Fitting a nanobody to a DUF4440 domain-containing protein

How can a binder cover an oily patch that is bordered by charges? The target, a DUF4440 domain-containing protein from Panagrolaimus, presents methionines and aromatic rings among lysines and aspartates, across helices, a strand and loops. Burying nonpolar surface is generally favorable, but taking water away from a charge has a cost.

The target sequence is: MTFSKEEAEKVKKHFHDETMKYFMAKDVKGLTSLYHPDAVLIHQGKWCAYGTDEISKKNEEIVNMTWDFDIKEVSTEATGDGKFVVHKSEFTGKQDPSKKGWFAQIYMKGEDGKYLIVHDIFSM

The starting nanobody sequence is: EVQLLESGGGLVQAGDSLRLSCAASGRGFSFLNMGWFRQAPGKEREFVAAIDSRDGSTYYADSVKGRFTISRDNAKNTVYLQMNSLKPEDTAIYYCAAGFSWSSSGVYRADEYNYWGQGTQVTVSS

Predicted starting complex, target first:
Amino acid sequence: MTFSKEEAEKVKKHFHDETMKYFMAKDVKGLTSLYHPDAVLIHQGKWCAYGTDEISKKNEEIVNMTWDFDIKEVSTEATGDGKFVVHKSEFTGKQDPSKKGWFAQIYMKGEDGKYLIVHDIFSM
Amino acid sequence: EVQLLESGGGLVQAGDSLRLSCAASGRGFSFLNMGWFRQAPGKEREFVAAIDSRDGSTYYADSVKGRFTISRDNAKNTVYLQMNSLKPEDTAIYYCAAGFSWSSSGVYRADEYNYWGQGTQVTVSS
């Protein structure tokens, strides 16, 4: 039995919606709770944050950003057993289209059936 | 936290028009896809209309196409449902809903929406 594209899209939607909810509320603890304790958050070519303490500090900066952007999904795919879901997107600044980039996130299913972000990389 | 409050329901006669409003509180209204669902007594909640936050694309249930129009006013954080040529079968509690994203074909599904209002009653007499 193969984990479907539709099921993978539901996992991606969960993280999109929760991220937006916490970002709009400036909820650093909420944003950080989406990450696995051993996760990495990478600004490609700039820095890497390992684990929830370091990621939380980066999330403090992220929730205070004042700019908007449009996000366009590139792909969402899963391993056949559904343990890993990979989500790739691009983004473009609404006020300044020259501000653009991409991100990729990997969600890993835990023993309790809940997913957490284990790898989050972006370029800007 | 986003909170949604519907208004504009009431008792009207078949053929009449009504406009429902849904006011959203909190920041980030411009990120929200907005929709209307309805529930008649003894029936499941069903999709009525939705409007995309990014490009303003609109979606309608087949039963309301040509009669209902959804629109939004980002300056007032409000979404509207203009209901024309009302029929007795439109009688229901109408719920405003909001979400951040839709999966494939998810615009029509209630479980794709993150926030819900308490509903407003529309009754259409024959």
């Amino acid at each position: 039995m193969t984990f479907s594209k539709e099921e993978a899209e539901k996992v991606k939607k969960h993280f999109h919606d929760e991220t937006m909810k916490y970002f709009m509320a400036k909820d650093v603890k909420g944003l950080t709770s989406l990450y696995h304790p051993d996760a990495v958050l990478i600004h490609q070519g700039k820095w890497c944050a390992y684990g929830t303490d370091e990621i939380s500090k980066k999330n403090e900066e992220i929730v205070n950003m004042t700019w908007d952007f449009d996000i366009k999904e590139v792909s969402t795919e899963a391993t056949g057993d559904g343990k890993f879901v990979v989500h790739k997107s691009e983004f473009t600044g609404k006020q300044d289209p020259s501000k653009k980039g991409w991100f990729a996130q990997i969600y890993m299913k835990g023993e309790d059936g809940k997913y957490l972000i284990v790898h989050d990389i972006f370029s800007m | 936290e986003v909170q949604l409050l519907e208004s504009g329901g009431g008792l009207v006669q078949a053929g009449d028009s009504l406009r429902l409003s849904c006011a959203a509180s909190g920041r980030g209204f411009s990120f929200l896809n907005m929709g209307w669902f309805r529930q008649a007594p003894g029936k499941e909640r069903e999709f009525v209309a939705a409007i995309d936050s990014r490009d303003g694309s609109t979606y309608y249930a087949d039963s309301v196409k040509g009669r209902f129009t959804i629109s939004r006013d980002n300056a007032k954080n409000t979404v509207y449902l203009q209901m024309n040529s009302l029929k007795p079968e439109d009688t229901a509690i109408y719920y405003c809903a909001a979400g951040f994203s839709w999966s494939s074909s998810g615009v029509y599904r209630a479980d794709e929406y993150n926030y819900w209002g308490q509903g407003t009653q529309v009754t259409v007499s024959s």

All structures and changes in binding here come from computation, not experiment. Residues are numbered sequentially along each chain, not by an antibody scheme. Each step alters the incumbent, the best binder so far, and substitutions carry forward only when their variant replaces it.

Step 1 makes F31L in the binder's first binding loop, CDR1, where Phe31 rests against target Met20 and Asp68. The substitution is predicted to be harmless, with no real gain, so the incumbent stays. Leu31 touches target Met20 and Met24, apparently trading one nonpolar fit for a comparable one.

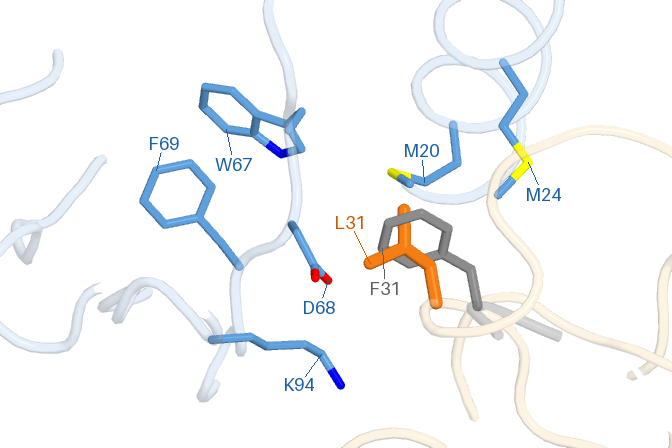
F31L is shown near target Met20, Met24 and Asp68, with the old side chain gray, the new one orange and target residues blue. Each close-up shows one of several predicted models, with close polar atoms joined by dashes; some don't hold up in repeat predictions, and the text doesn't count them.

Step 2 combines S30N, F31N and E112Q. Beside Phe31, binder Ser30 grazes target Asp68 and Lys94, while Glu112 in CDR3 contacts target Lys13. The set is predicted to be harmful. No reliable bound arrangement emerges; a polar amide at 31 may suit target Met20 poorly, but its effect is not isolated.

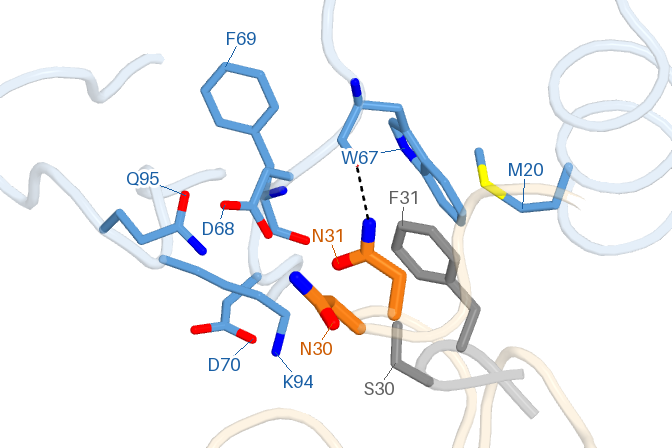
F31N and S30N are shown near target Met20, Asp68 and Lys94.

Step 3 tries F31M, again replacing the ring that lies on target Met20 and Asp68. This is predicted to be helpful, and the variant becomes the incumbent. Met31 nestles against target Met20 and Trp67. Since leucine brings no gain, methionine's flexible, unbranched shape probably matters as well as its oiliness.

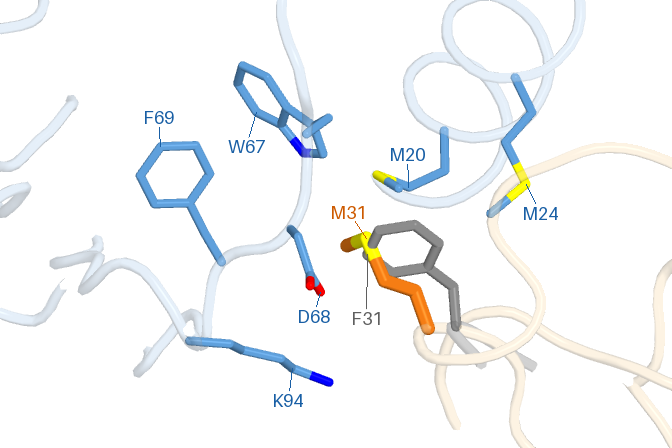
F31M is shown with target Met20, Trp67 and Asp68.

Step 4 brings L32N, S53T and E112L. Binder Leu32 leans on target Met24, Ser53 in CDR2 grazes target Lys94, and Glu112 now forms a salt bridge with target Lys13. Together they are predicted to be very harmful. The binder cannot be placed confidently, perhaps because it gives up both a nonpolar contact and a charge pair.

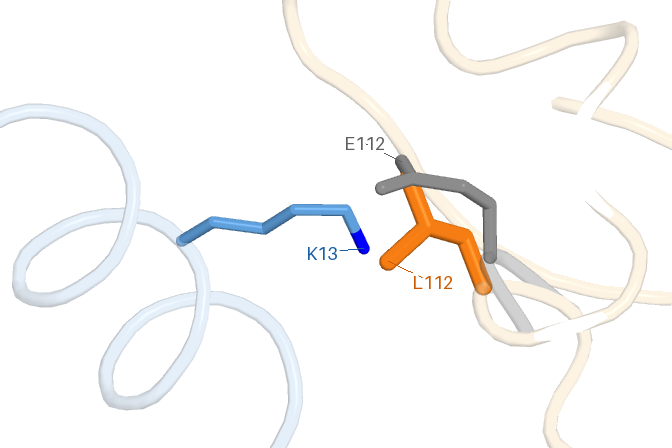
E112L is overlaid on the earlier pose beside target Lys13.

Step 5 makes M34F, S53N and N114Y. Binder Met34 has no lasting target contact, while Ser53 and Asn114 only brush target Lys94 and Asp17, respectively. The combination is predicted to be helpful, and all three carry forward. Asn53 gains a backbone hydrogen bond with target Lys94, Tyr114 lies against and hydrogen bonds to target Asp17, and Phe34 stays out of contact. Firmer contacts at two separate places may explain the gain.

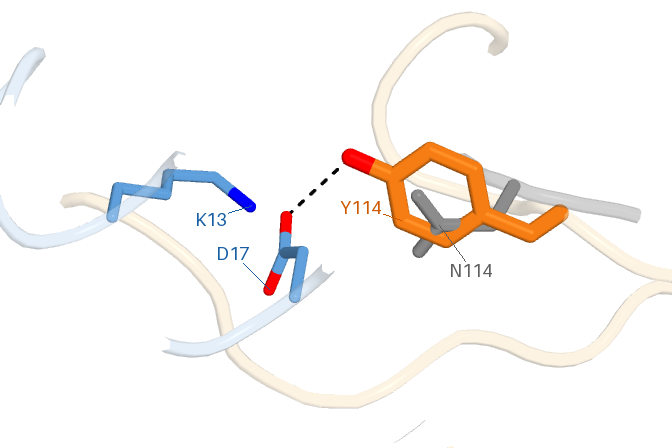
N114Y is shown with target Lys13 and Asp17.

Step 6 tests R27W, S30Q and Y114H. Binder Arg27 lies along target Phe23, Met24 and Lys26 and hydrogen bonds to the target backbone at Val63 and Met65. Binder Ser30 bonds to target Asp68 and Lys94, and Tyr114 to target Asp17. The predicted effect is severely harmful, with no dependable complex. Disrupted hydrogen bonding is a plausible cause, since tryptophan cannot reproduce arginine's fan of donors.

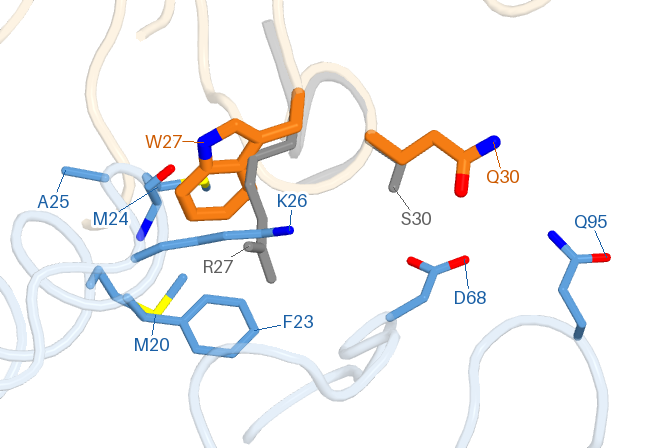
R27W and S30Q are overlaid on the earlier pose near target Phe23, Met24 and Asp68.

Step 7 introduces S30H, Y114P and Y115K, changing the same hydrogen-bonding Ser30 and Tyr114 along with binder Tyr115, which skims target Lys21 and Met24. These are predicted to be very harmful, and the binder's position becomes uncertain. Proline may distort CDR3, and the new lysine may be repelled by target Lys21.

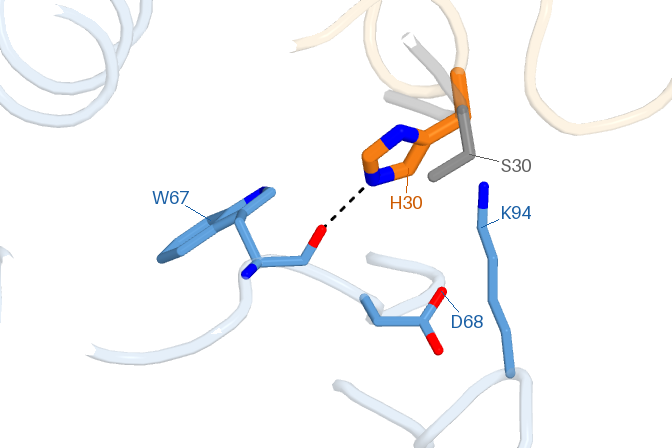
S30H is shown with target Trp67, Asp68 and Lys94.

Step 8 makes S103N, at a binder serine that scarcely reaches target Lys13. The change is predicted to be harmless but no improvement, and it is not kept. Asn103 has no lasting contact, suggesting a peripheral position. Binder Arg54 and Ser101 lose hydrogen bonds, so the contacts do not fully explain the even result.

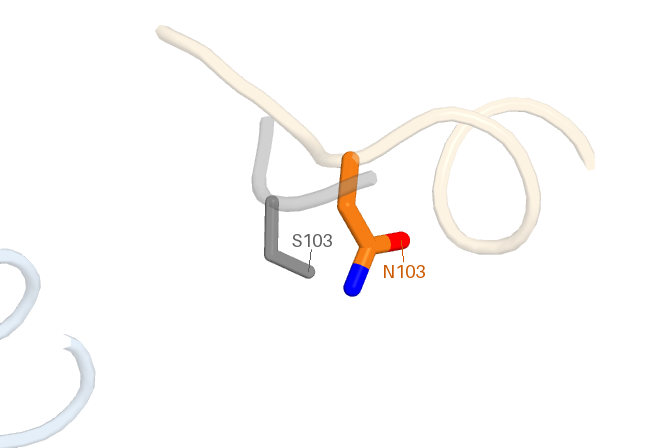
S103N is shown with no target residue close enough to draw.

Step 9 joins R27A, F100L and Y114N. Binder Arg27 holds the target backbone, Tyr114 bonds to target Asp17, and Phe100 spans target Asp17, Met20, Lys21 and Met24. The trio is predicted to be harmful. Ala27 and Asn114 hardly reach the target, Leu100 keeps only target Asp17 and Met24, and binder Ser30, Leu32 and Asn53 lose contacts. The smaller side chains probably leave the helix less well covered.

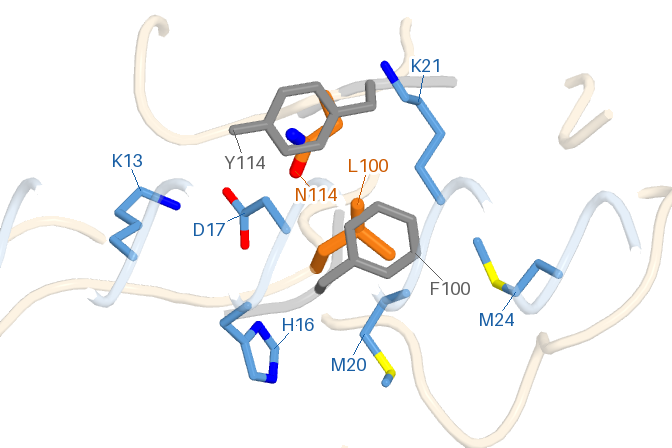
F100L and Y114N are shown with target Asp17, Met20, Lys21 and Met24.

Step 10 applies R54F, S103D and Y115F. Binder Arg54 hydrogen bonds to the backbone of target Ile71, while Ser103 and Tyr115 make only glancing contact. This set is predicted to be harmful. Phe54 rests on target Asp70, and the other two lose touch. Binder Glu112 now sits near target Asp17, so repulsion between the acids may contribute.

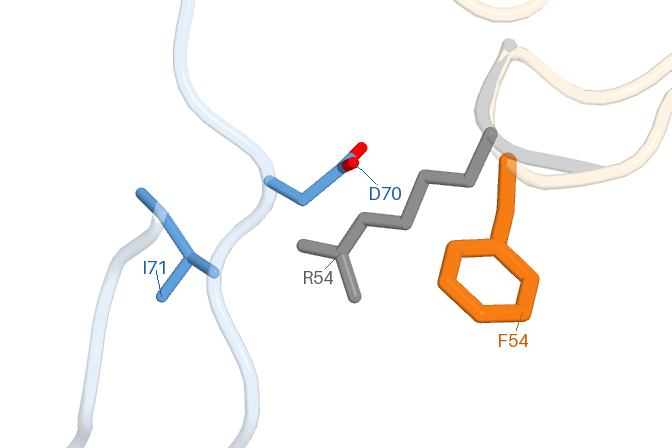
R54F is shown with target Asp70 and Ile71.

Step 11 makes R27Y, L32R and F100Y, at three binder residues that all press on target Met24. The predicted result is strongly harmful, and no convincing complex forms. Adding a charge and a hydroxyl at 32 and 100 may be costly beside this nonpolar patch, as may losing Arg27's bonds.

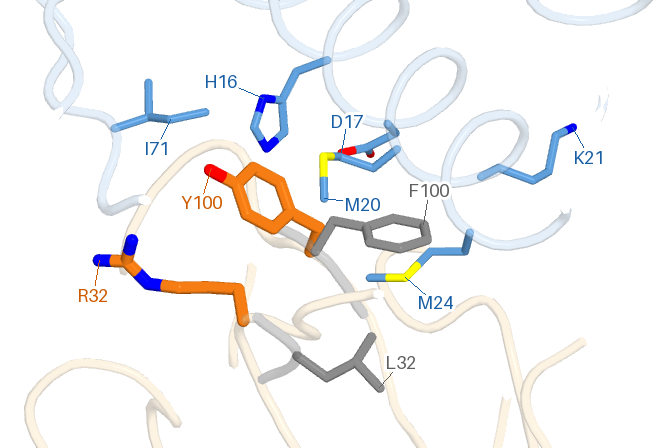
F100Y and L32R are overlaid on the earlier pose near target Met20 and Met24.

Step 12 tries G28I, R54Y and S103F. Binder Gly28 grazes target Met24, Arg54 bonds to target Ile71, and Ser103 skims target Lys13. The substitutions are predicted to be very harmful. All add bulk, so crowding is possible, but there is no trustworthy arrangement in which to check.

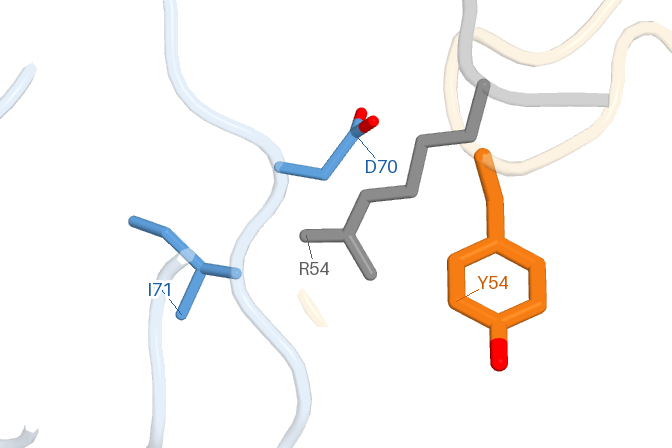
R54Y is overlaid on the earlier pose beside target Asp70 and Ile71.

Step 13 makes R54S alone, replacing the arginine that bonds to the backbone of target Ile71. It is predicted to be helpful and gives a new incumbent. Ser54 only brushes target Asp70 and Lys94, while binder Met31 gains contact with target Asp68 and Phe69. A small residue here may let CDR1 settle closer, which seems to outweigh the lost hydrogen bond.

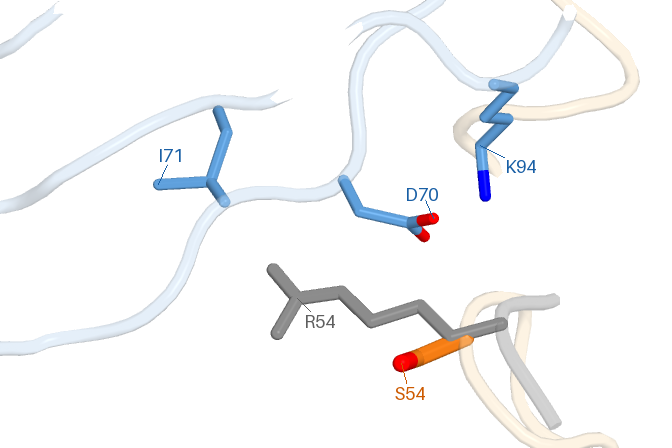
R54S is shown with target Asp70, Ile71 and Lys94.

Step 14 combines D52S, E112W and Y114N. Binder Asp52 has no lasting contact, Glu112 pairs with the charge of target Lys13, and Tyr114 bonds to target Asp17. The set is predicted to be helpful, and all three enter the incumbent. Trp112 lies against target Lys13 with a backbone hydrogen bond, Asn114 keeps the bond to target Asp17, and binder Phe100 gains a backbone bond with target His16. A ring along lysine's hydrocarbon stem may serve better than an exposed salt bridge, though no single substitution can be credited.

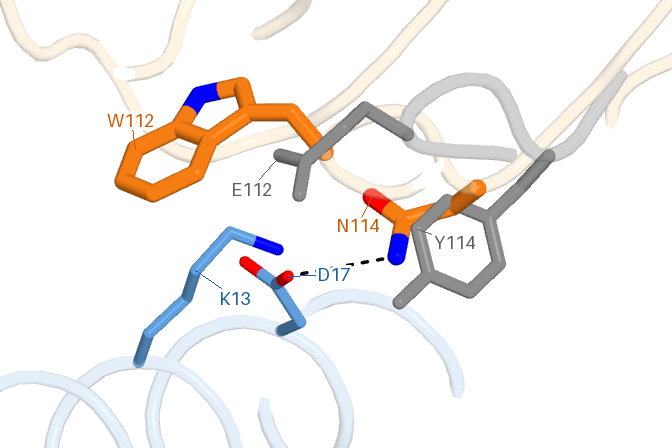
Y114N and E112W are shown with target Lys13 and Asp17.

Step 15 tests G28E, S54R and S101D. Binder Gly28 and Ser54 touch the target lightly, whereas Ser101 meets target Lys13 and hydrogen bonds to target Asp17. The changes are predicted to be very harmful, leaving no reliable placement. Asp101 may repel target Asp17, and Arg54 reverses an earlier gain.

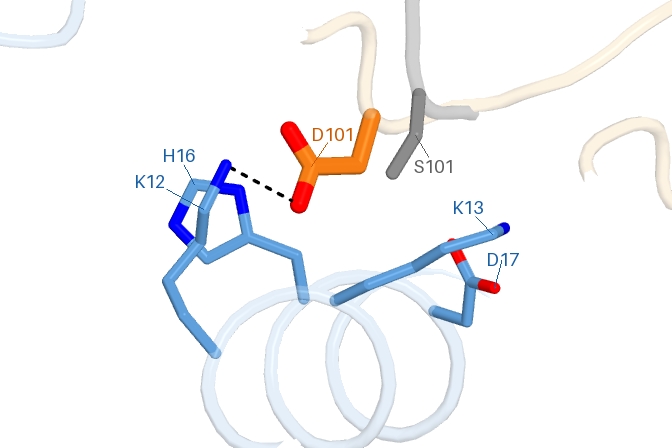
S101D is shown with target Lys13, His16 and Asp17.

Step 16 brings G28V, F100N and N114W. Binder Gly28 skims target Met24, Phe100 covers the target helix, and Asn114 bonds to target Asp17. The predicted effect is severely harmful. With no dependable complex to inspect, losing the ring over the target methionines is one plausible cause and crowding at 28 or 114 another.

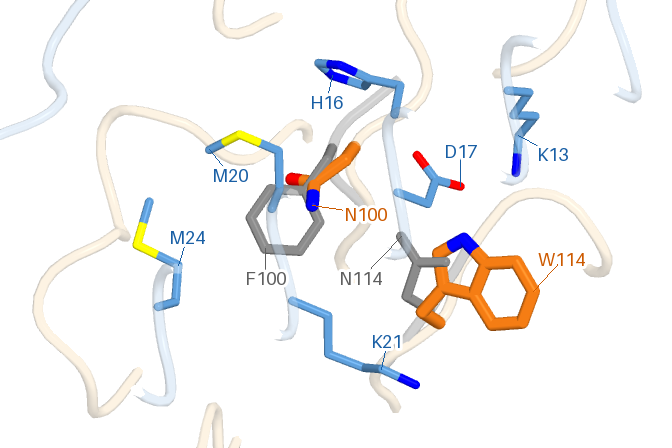
F100N and N114W are overlaid on the earlier pose near target Asp17, Met20 and Met24.

Step 17 makes M31F, S54Y and S101Y. Binder Met31 touches target Met20, Met24, Asp68 and Phe69, Ser54 grazes target Asp70 and Lys94, and Ser101 bonds to target Asp17. Together they are predicted to be very harmful. Phe31 meets target Met20, Phe23 and Trp67, Tyr54 reaches target Ile71 and Lys72, and Tyr101 bonds to target Glu9 and Glu73. Binder Arg27 and Phe100 both lose contact with part of the site, so the rings may gain their new partners by displacing a better fit.

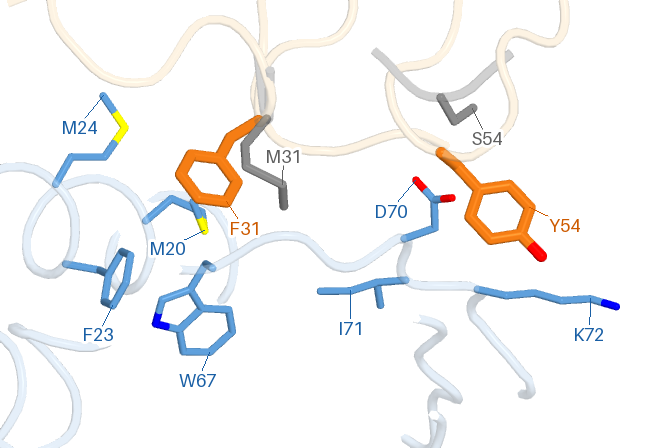
M31F and S54Y are shown with target Met20, Trp67, Ile71 and Lys72.

Step 18 tries N114R, replacing the asparagine that touches and hydrogen bonds to target Asp17. On its own it is predicted to be very harmful. Arg114 forms a salt bridge with target Glu18 but lies against the positive target Lys21, which binder Phe100 no longer touches. The new charge pair probably cannot repay that repulsion and the lost bond.

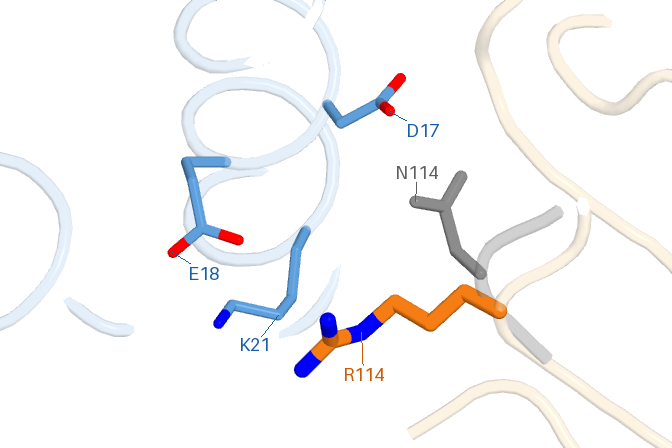
N114R is shown with target Asp17, Glu18 and Lys21.

The best design is the incumbent from step 14, carrying F31M, M34F, D52S, S53N, R54S and E112W, with position 114 back at asparagine. It is predicted to bind far better than the start, although its modelled interface is only moderately certain.

Its sequence is: EVQLLESGGGLVQAGDSLRLSCAASGRGFSMLNFGWFRQAPGKEREFVAAISNSDGSTYYADSVKGRFTISRDNAKNTVYLQMNSLKPEDTAIYYCAAGFSWSSSGVYRADWYNYWGQGTQVTVSS

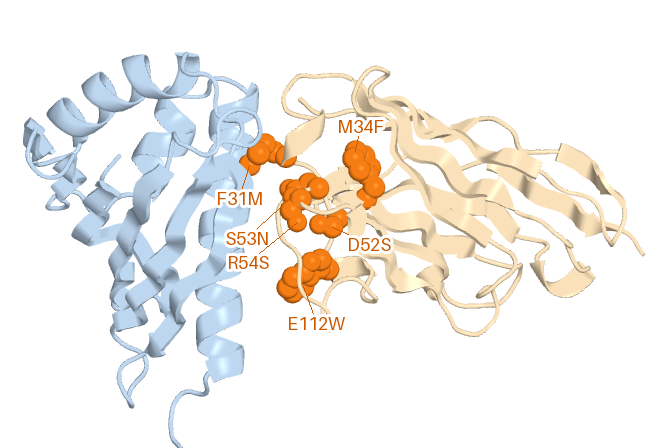
The whole final complex is shown with the target pale blue, the binder pale orange and side chains that differ from the start as orange spheres.

The predictions favor a binder that covers target Met20 and Met24 with nonpolar side chains, a flexible methionine at 31 and a phenylalanine at 100. Around them they favor hydrogen bonds, from binder Arg27 to the target backbone, Ser30 to target Asp68, Asn53 to target Lys94, and Ser101 and Asn114 to target Asp17, with tyrosine also workable at 114. They also favor a small serine at 54 and accommodate tryptophan at 112 against target Lys13.

The evidence is most direct for Met31 and Ser54 and against Arg114, because each is tested alone. Less certainly, the predictions discourage polar residues at binder positions 31, 32 and 100, bulk at 28, 30, 54 and 101, an acid facing target Asp17, and the removal of Arg27.